# Antibody variants against a blue copper domain protein

The starting design is an antibody Fv modelled against a surface made mostly of loops on a blue (type 1) copper domain-containing protein from Bacteroidota. All structures and binding effects here are computed estimates that experiments would have to confirm.

Target: MVVEETPAVEEVVMDETPVTEIIKLEEVEGAFTTTELNLKPGTYSFEVTNNGIDHEVAFVLAPNKEDIQESDFIADAMLTKTIKDGETASSKVPVTLEKGEYVYFCPLNNTPKYKLIVE

Starting design: VH: QVQLVQSGAEVKKPGASVKVSCKASGYTFTSSSMHWVRQAPGQGLEWMGRINLKQGATKYAPRLQDRVTMTRDTSTSTVYMELSSLRSEDTAVYYCARLTSEPDAYWGQGTTVTVSS VL: DVVMTQSPLSLPVTLGQPASISCKSSQSLQRWMANDALNWFQQRPGQSPRRLIYEATSRASGVPDRFSGSGSGTDFTLKISRVEAEDVGVYYCMQSVQDPKTFGQGTRLEIK

Co-folded model of the target and the binder:
């Protein structure tokens, strides 16, 4: 399952920021419904929805490496709040991703680490 | 007002199965997981497992995994727990619960299952 | 599995006096960007349990403020500042960090 991102023609309505592509993700119990992302280098916003989980969930983006520590978490990608069932929240600020491999996961929902490949 | 109403008491022989129902009202049925917890006479609480009401996904306690099945019927807002190959040590009160919801948890009234030869 | 150990298991208390129940976990209950996943339940005689405390320190709806939770990591405490007759029952801590969810053994509170 791959989410394709294209710039929206209405991005000019967005703030003073450069073109930002929105990646919409959904968490269900123990998982994200999108299990891999393939992106180009660019600027992204992560929009995450809690779909049916009766506790708060979050979102972590980190480089794909062994023994990921909290210090490796990409702070810009963190949601503005933890999200309850039915809520949607976005990353705090636009996230610029360079070529490389990342993982995304939710420690509050005990998800696997899913690959996010930028090339 | 959230309510969880369980089916009535059951008496079973060893080796049989029991299926307990838990009907939910007063909230969106698919907005949470339902947990099952049992309590043997004079004993503490034992978590049996949970079912995600939107996905239908289940997780069971390892001790019971081979004998327990949880299902739901969204059209009737009802969750079921079935325990097979019953033994005398399965004698307990069985509770359904919205155990991890916040701020409030909700528990059914309990269903007494007695296993005797 | 996370082992939850309560003490004392039996707690006779004089009406109007404070009561304190300890709960220790075999693993940390801390969560990233969230409060510790430690719950306290009360089970009155002949009744289903009800939650008193969630996230280690937060009271559930309708729970009197004489009940308070404290602690973090592996050591938690439930306090009742002034025990009333209606407080008779068994108190359980439960961790909800991971499956299986696990309870302490229970603390029976009685008025002496």
């Amino acid at each position: 399952m791959v989410v394709e991102e294209t710039p929206a023609v209405e991005e000019v309505v967005m703030d003073e920021t450069p073109v930002t592509e929105i990646i919409k993700l959904e968490e269900v119990e123990g998982a994200f419904t999108t299990t891999e992302l393939n992106l180009k280098p660019g600027t992204y916003s992560f929009e995450v929805t809690n779909n049916g989980i009766d506790h708060e969930v979050a979102f972590v983006l980190a480089p794909n490496k062994e023994d990921i520590q909290e210090s490796d978490f990409i702070a810009d990608a963190m949601l503005t709040k933890t999200i309850k069932d039915g809520e949607t929240a976005s990353s705090k600020v636009p996230v610029t991703l360079e070529k490389g491999e990342y993982v995304y996961f939710c420690p509050l929902n005990n998800t696997p680490k899913y690959k996010l490949i930028v090339e | 007002q959230v309510q969880l109403v369980q089916s009535g008491a059951e008496v079973k022989k060893p080796g049989a199965s029991v299926k307990v129902s838990c009907k939910a009202s007063g909230y969106t049925f698919t907005s949470s997981s339902m947990h099952w917890v049992r309590q043997a006479p004079g004993q503490g609480l034992e978590w049996m497992g949970r079912i995600n009401l939107k996905q239908g996904a289940t997780k069971y306690a390892p001790r019971l995994q081979d004998r327990v099945t949880m299902t739901r019927d969204t059209s009737t807002s009802t969750v079921y727990m079935e325990l097979s190959s019953l033994r005398s040590e399965d004698t307990a009160v069985y509770y359904c619960a919205r155990l991890t919801s916040e701020p409030d948890a909700y528990w059914g009234q309990g269903t007494t299952v007695t296993v005797s030869s | 599995d996370v082992v939850m150990t309560q003490s004392p298991l039996s707690l006779p208390v004089t009406l109007g006096q404070p009561a304190s129940i300890s709960c220790k976990s075999s693993q940390s209950l801390q969560r990233w960007m969230a409060n510790d996943a430690l719950n306290w339940f009360q089970q009155r005689p002949g009744q289903s349990p009800r939650r008193l405390i969630y996230e280690a320190t937060s009271r559930a709806s309708g729970v009197p403020d004489r009940f308070s939770g404290s602690g973090s990591g592996t050591d938690f405490t439930l306090k009742i500042s002034r025990v009333e007759a209606e407080d008779v029952g068994v108190y359980y801590c439960m961790q909800s960090v991971q499956d299986p969810k696990t309870f302490g053994q229970g603390t029976r509170l009685e008025i002496k």

Binder residues carry H: for the heavy chain or L: for the light chain, and target residues have no prefix. Numbering is sequential along each chain and follows no antibody scheme.

The heavy chain makes largely polar contacts. CDR-H1 and CDR-H3 meet D54, while CDR-H2 reaches V28, N51 and G52 and forms a salt bridge from H:R50 to E29. On the light chain, CDR-L1 covers a hydrophobic patch that includes F73, M78 and L108.

## H:E102R

Q: H:E102 in CDR-H3 sits near E56, another negative charge. How does H:E102R look for binding?

A: Poor; predicted binding deteriorates. Arginine might seem a natural partner for E56, but the variant has no reliable pose. Repulsion from nearby K84 is one possible cause.

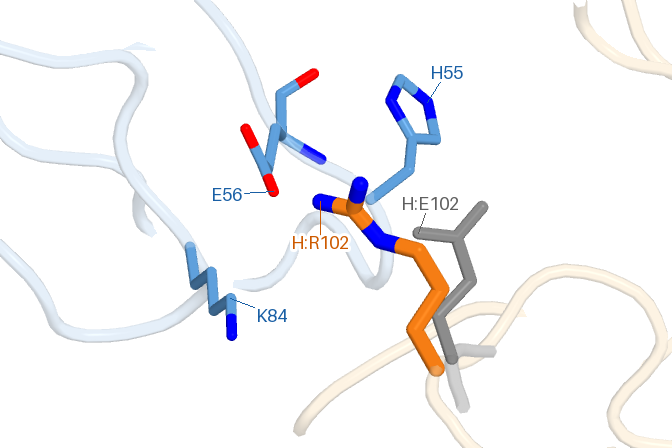
H:E102R is overlaid on the earlier pose near H55, E56 and K84, with the old side chain gray, the new one orange and target residues blue. In every panel, a dashed line is a polar contact in that particular model; the text follows the consensus of the predictions, so the two can differ.

## H:Q55T

Q: H:Q55 in CDR-H2 rests against V28 and E29 and hydrogen-bonds to the E29 backbone. What is the binding outcome of H:Q55T?

A: Impaired binding is predicted. The variant's placement is uncertain, but the shorter, branched threonine may fail to reach this loop.

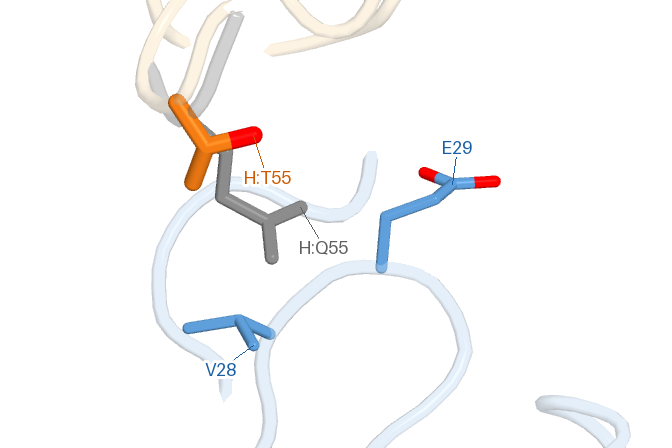
H:Q55T is overlaid on the earlier pose beside V28 and E29.

## H:Q55L

Q: Leucine is closer in size to the glutamine that meets V28 and E29. Is binding lost with H:Q55L?

A: Yes, computed binding declines, again without a dependable structure. Both replacements would be explained if glutamine's combination of reach and a polar tip suits this site.

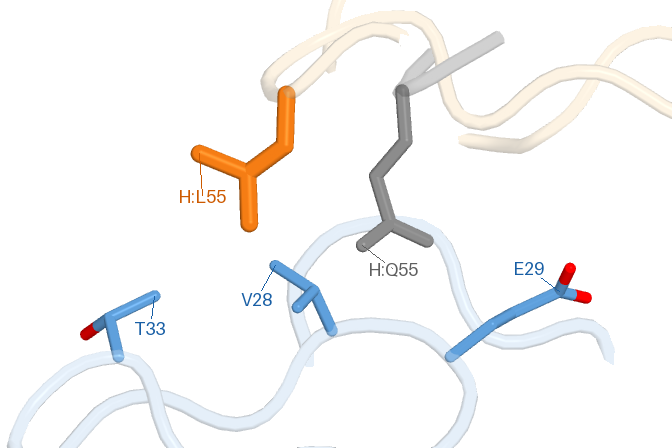
H:Q55L is shown with target residues V28, E29 and T33.

## H:K54H

Q: H:K54 in CDR-H2 lies against N51 and hydrogen-bonds to it. Is the H:K54H variant a poorer binder than the current lead?

A: Yes, it is predicted to be poorer. No clear binding arrangement emerges, though a rigid ring plausibly cannot reach N51 as flexible lysine does.

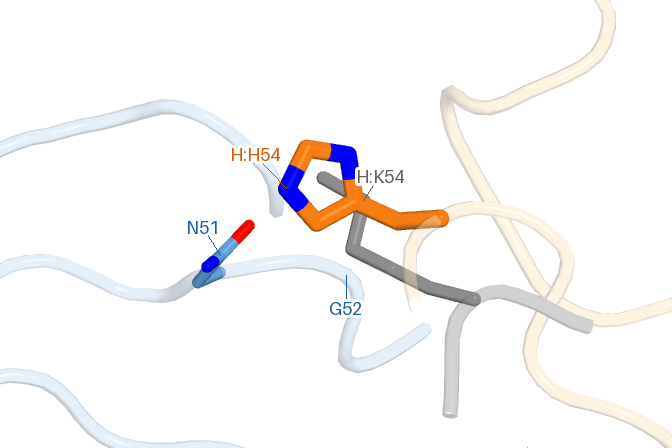
H:K54H is shown with N51 and G52.

## H:S31T

Q: H:S31 in CDR-H1 grazes G52, D54 and D85. How does H:S31T look for binding?

A: Unremarkable, with predicted binding about unchanged, so serine stays. Threonine brushes G52 and D85, and H:N52 loses its packing against E29. This lightly engaged position seems to have room for a methyl group but little use for one.

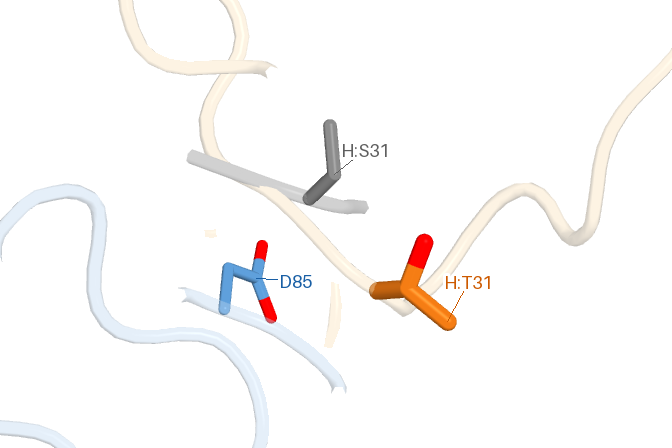
H:S31T is shown with D85.

## L:W32D

Q: L:W32 in CDR-L1 nestles among A58, V60, E70, F73, M78 and P107. How would you characterise binding after L:W32D?

A: Impaired, by prediction. The complex cannot be modelled with confidence, but a small, charged side chain is probably a poor match for a mostly nonpolar patch that also includes acidic E70.

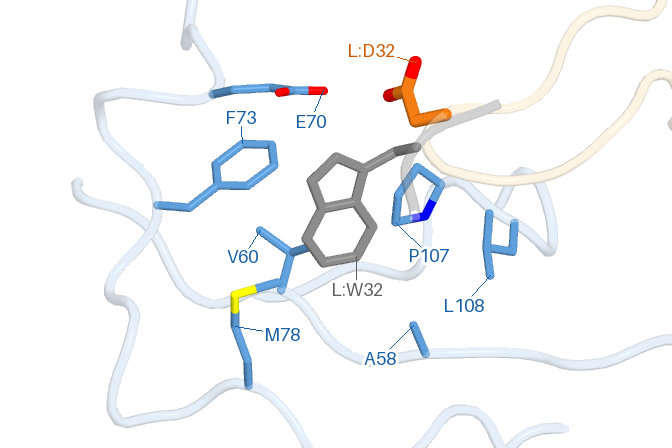
L:W32D is shown with A58, V60, E70, F73, M78, P107 and L108.

## H:K54S

Q: Serine offers a short hydrogen-bonding side chain where H:K54 meets N51. Is binding lost with H:K54S?

A: Yes, binding is expected to decline, and the pose is unresolved. Serine and histidine can both form hydrogen bonds, so lysine's length or positive charge may be what matters.

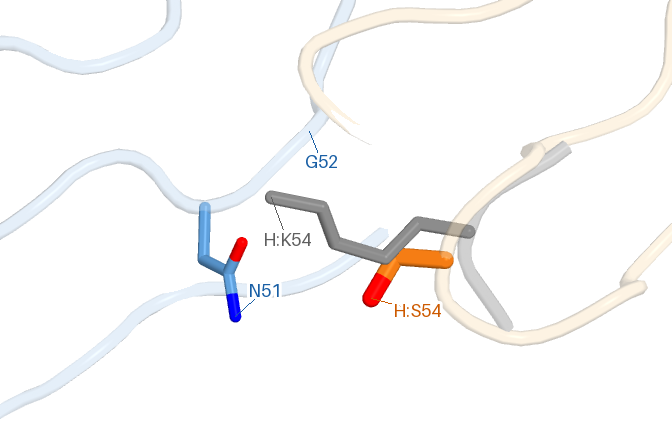
H:K54S is shown with N51 and G52.

## H:T30Y

Q: H:T30 in CDR-H1 makes only glancing contact with G52. Is the H:T30Y variant a poorer binder than the current lead?

A: Yes, a poorer one in the prediction. There is no trustworthy pose to explain why, although the bulky ring might disturb the loop.

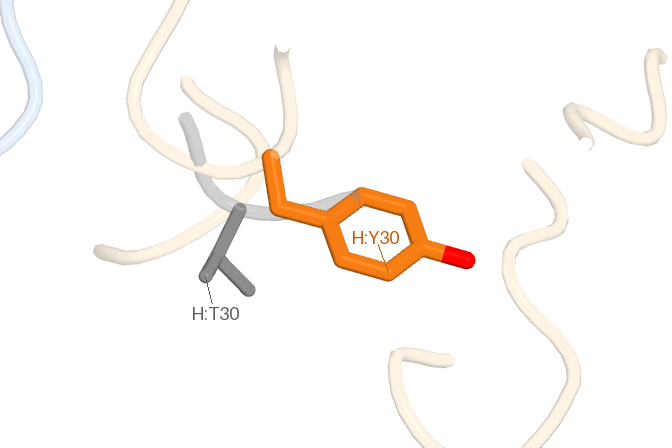
H:T30Y is overlaid on the earlier pose, with no target residue close enough to draw.

## H:S32G

Q: H:S32 in CDR-H1 leans on D54. How does H:S32G look for binding?

A: Promising: predicted binding improves, and this variant becomes the current lead. Glycine forms a backbone-to-backbone hydrogen bond with G52, while H:S101 comes to rest against D54. Removing the side chain probably lets the backbone fit the target loop more closely.

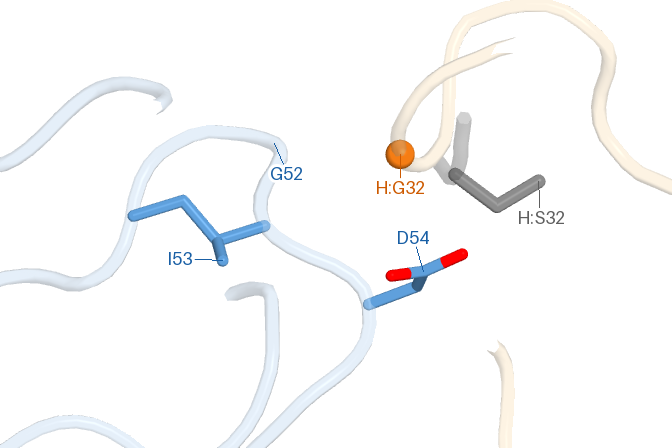
H:S32G is shown with G52, I53 and D54.

## L:W32F

Q: L:W32 still contacts A58, V60, E70, F73, M78 and P107. What is the binding outcome of adding L:W32F?

A: Improved binding is predicted, and the mutation is kept. Phenylalanine touches the same residues. H:S33 gains a backbone hydrogen bond to D54 and loses a hydrogen bond to E29, while L:M33 comes off M78. Taken with the aspartate result, this suggests that the patch favors an aromatic ring, and that a smaller one lets the Fv settle better.

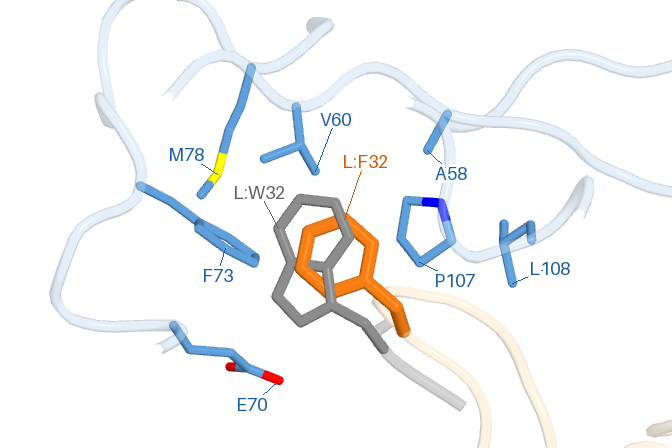
L:W32F is shown with A58, V60, E70, F73, M78, P107 and L108.

## H:N52A

Q: In the current lead, H:N52 of CDR-H2 sits against E29. Is binding lost with H:N52A?

A: No, computed binding is roughly preserved, and the lead keeps its asparagine. Alanine still meets E29, although L:F32 loses contact with A58. The amide appears dispensable here.

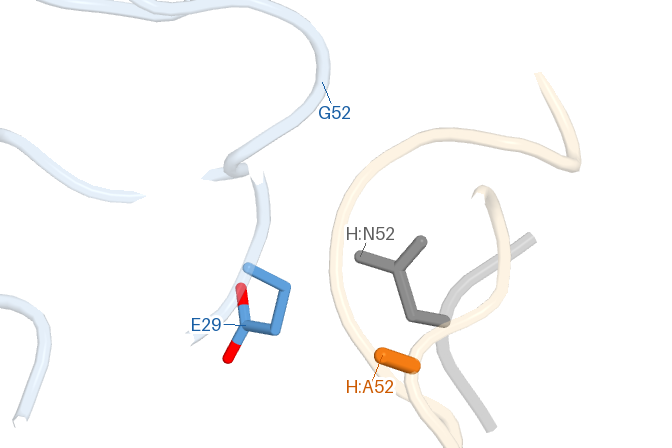
H:N52A is shown with E29 and G52.

## L:E55K

Q: L:E55 in CDR-L2 lies close to the similarly charged E56. Is the L:E55K variant a poorer binder than the current lead?

A: Yes, it is modelled as poorer. Lysine sits near K84, apparently exchanging one repulsion for another. Packing is lost between H:K54 and N51 and between L:A34 and L108, while H:A57 gains contact with E29 and L:F32 with L108.

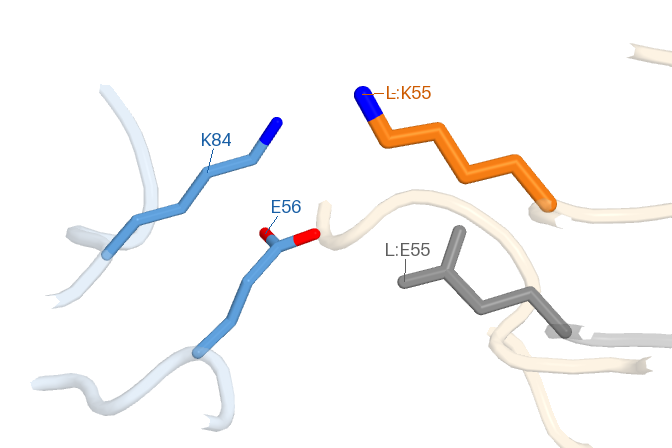
L:E55K is shown with E56 and K84.

## L:K101Y

Q: L:K101 in CDR-L3 has no consistent contact with the target. How does L:K101Y look for binding?

A: Promising: computed binding improves, and the mutation joins the lead. Tyrosine only skims the target's H55, but H:R98 gains a salt bridge to D54, while H:Q55 gives up its packing and hydrogen bond with E29. The benefit may be indirect, with the ring changing how the heavy chain sits.

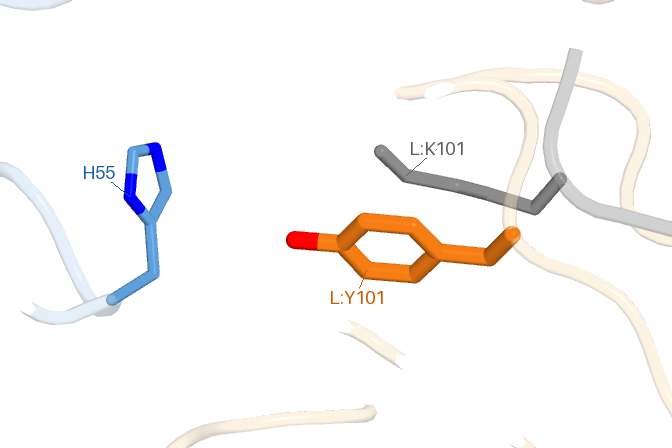
L:K101Y is shown with the target's H55.

## H:G32N

Q: H:G32 hydrogen-bonds to G52, backbone to backbone. How would you characterise binding after H:G32N?

A: Predicted binding is impaired, so glycine stays. Asparagine makes only faint contact with G52, D54 and D85. The backbone bond and the H:R98 salt bridge to D54 disappear, although H:Q55 recovers its E29 contacts. As with serine, a side chain seems to hinder the close backbone fit.

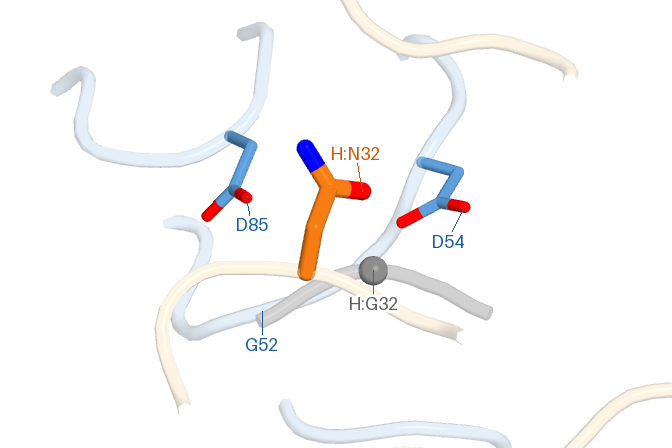
H:G32N is shown with G52, D54 and D85.

## H:S101K

Q: H:S101 in CDR-H3 now only brushes D54. Is the H:S101K variant a poorer binder than the current lead?

A: No, it is predicted to be about equivalent, and the lead stands. Lysine also just grazes D54 without forming a salt bridge, which may be why its charge adds little. Elsewhere, L:D99 gains a hydrogen bond to N110 and H:K54 loses its packing against N51.

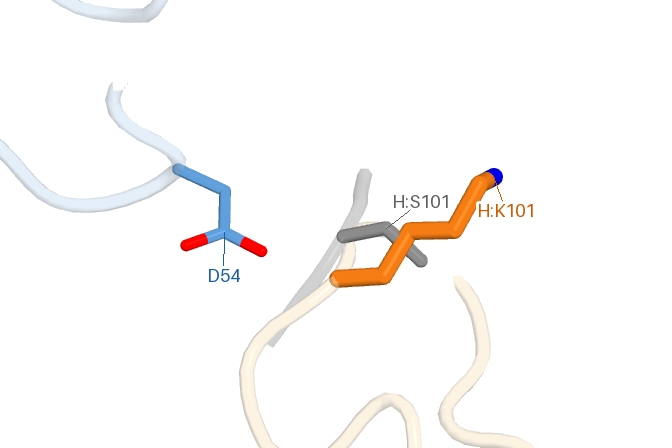
H:S101K is shown with D54.

## The final design and what the target wants

The best design combines H:S32G, L:W32F and L:K101Y. It is predicted to bind far better than the start, with moderate confidence in the modelled interface.

Final design: VH: QVQLVQSGAEVKKPGASVKVSCKASGYTFTSGSMHWVRQAPGQGLEWMGRINLKQGATKYAPRLQDRVTMTRDTSTSTVYMELSSLRSEDTAVYYCARLTSEPDAYWGQGTTVTVSS VL: DVVMTQSPLSLPVTLGQPASISCKSSQSLQRFMANDALNWFQQRPGQSPRRLIYEATSRASGVPDRFSGSGSGTDFTLKISRVEAEDVGVYYCMQSVQDPYTFGQGTRLEIK

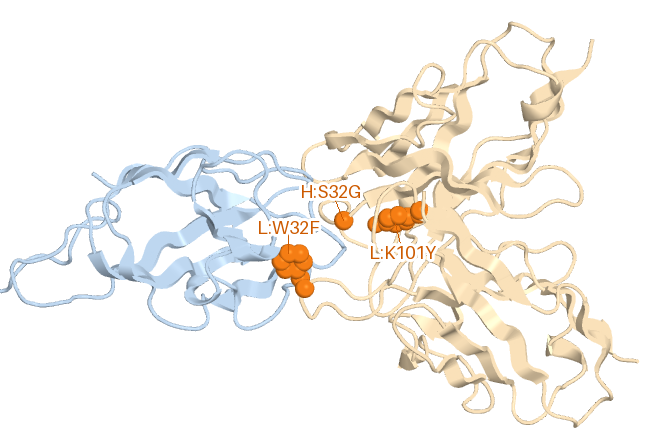
The final complex is shown with the target pale blue, the binder pale orange and side chains that differ from the start as orange spheres.

On the light chain, the predictions favor an aromatic ring at L:32, phenylalanine over tryptophan, to cover A58, V60, F73, M78, P107 and L108. They also prefer tyrosine to lysine at L:101, despite its slight direct contact.

On the heavy chain, they favor a close polar fit to the target loop from N51 to D54. Glycine at H:32 bonds to the G52 backbone, the long lysine at H:54 reaches N51, and H:R98, H:T100 and the H:S33 backbone hold D54. Nearby, H:R50 pairs with E29, and glutamine is the preferred residue of those tried at H:55, beside V28. H:31, H:52 and H:101 tolerate the mutations tried without benefiting.

The predictions argue against aspartate at L:32, serine or asparagine at H:32, tyrosine at H:30, and the replacements tried at H:54 and H:55. They also discourage reversing the charge of H:E102 or L:E55. Both glutamates start out near E56, yet both form salt bridges with K84 in the final model, so a charge is best judged against all its neighbors.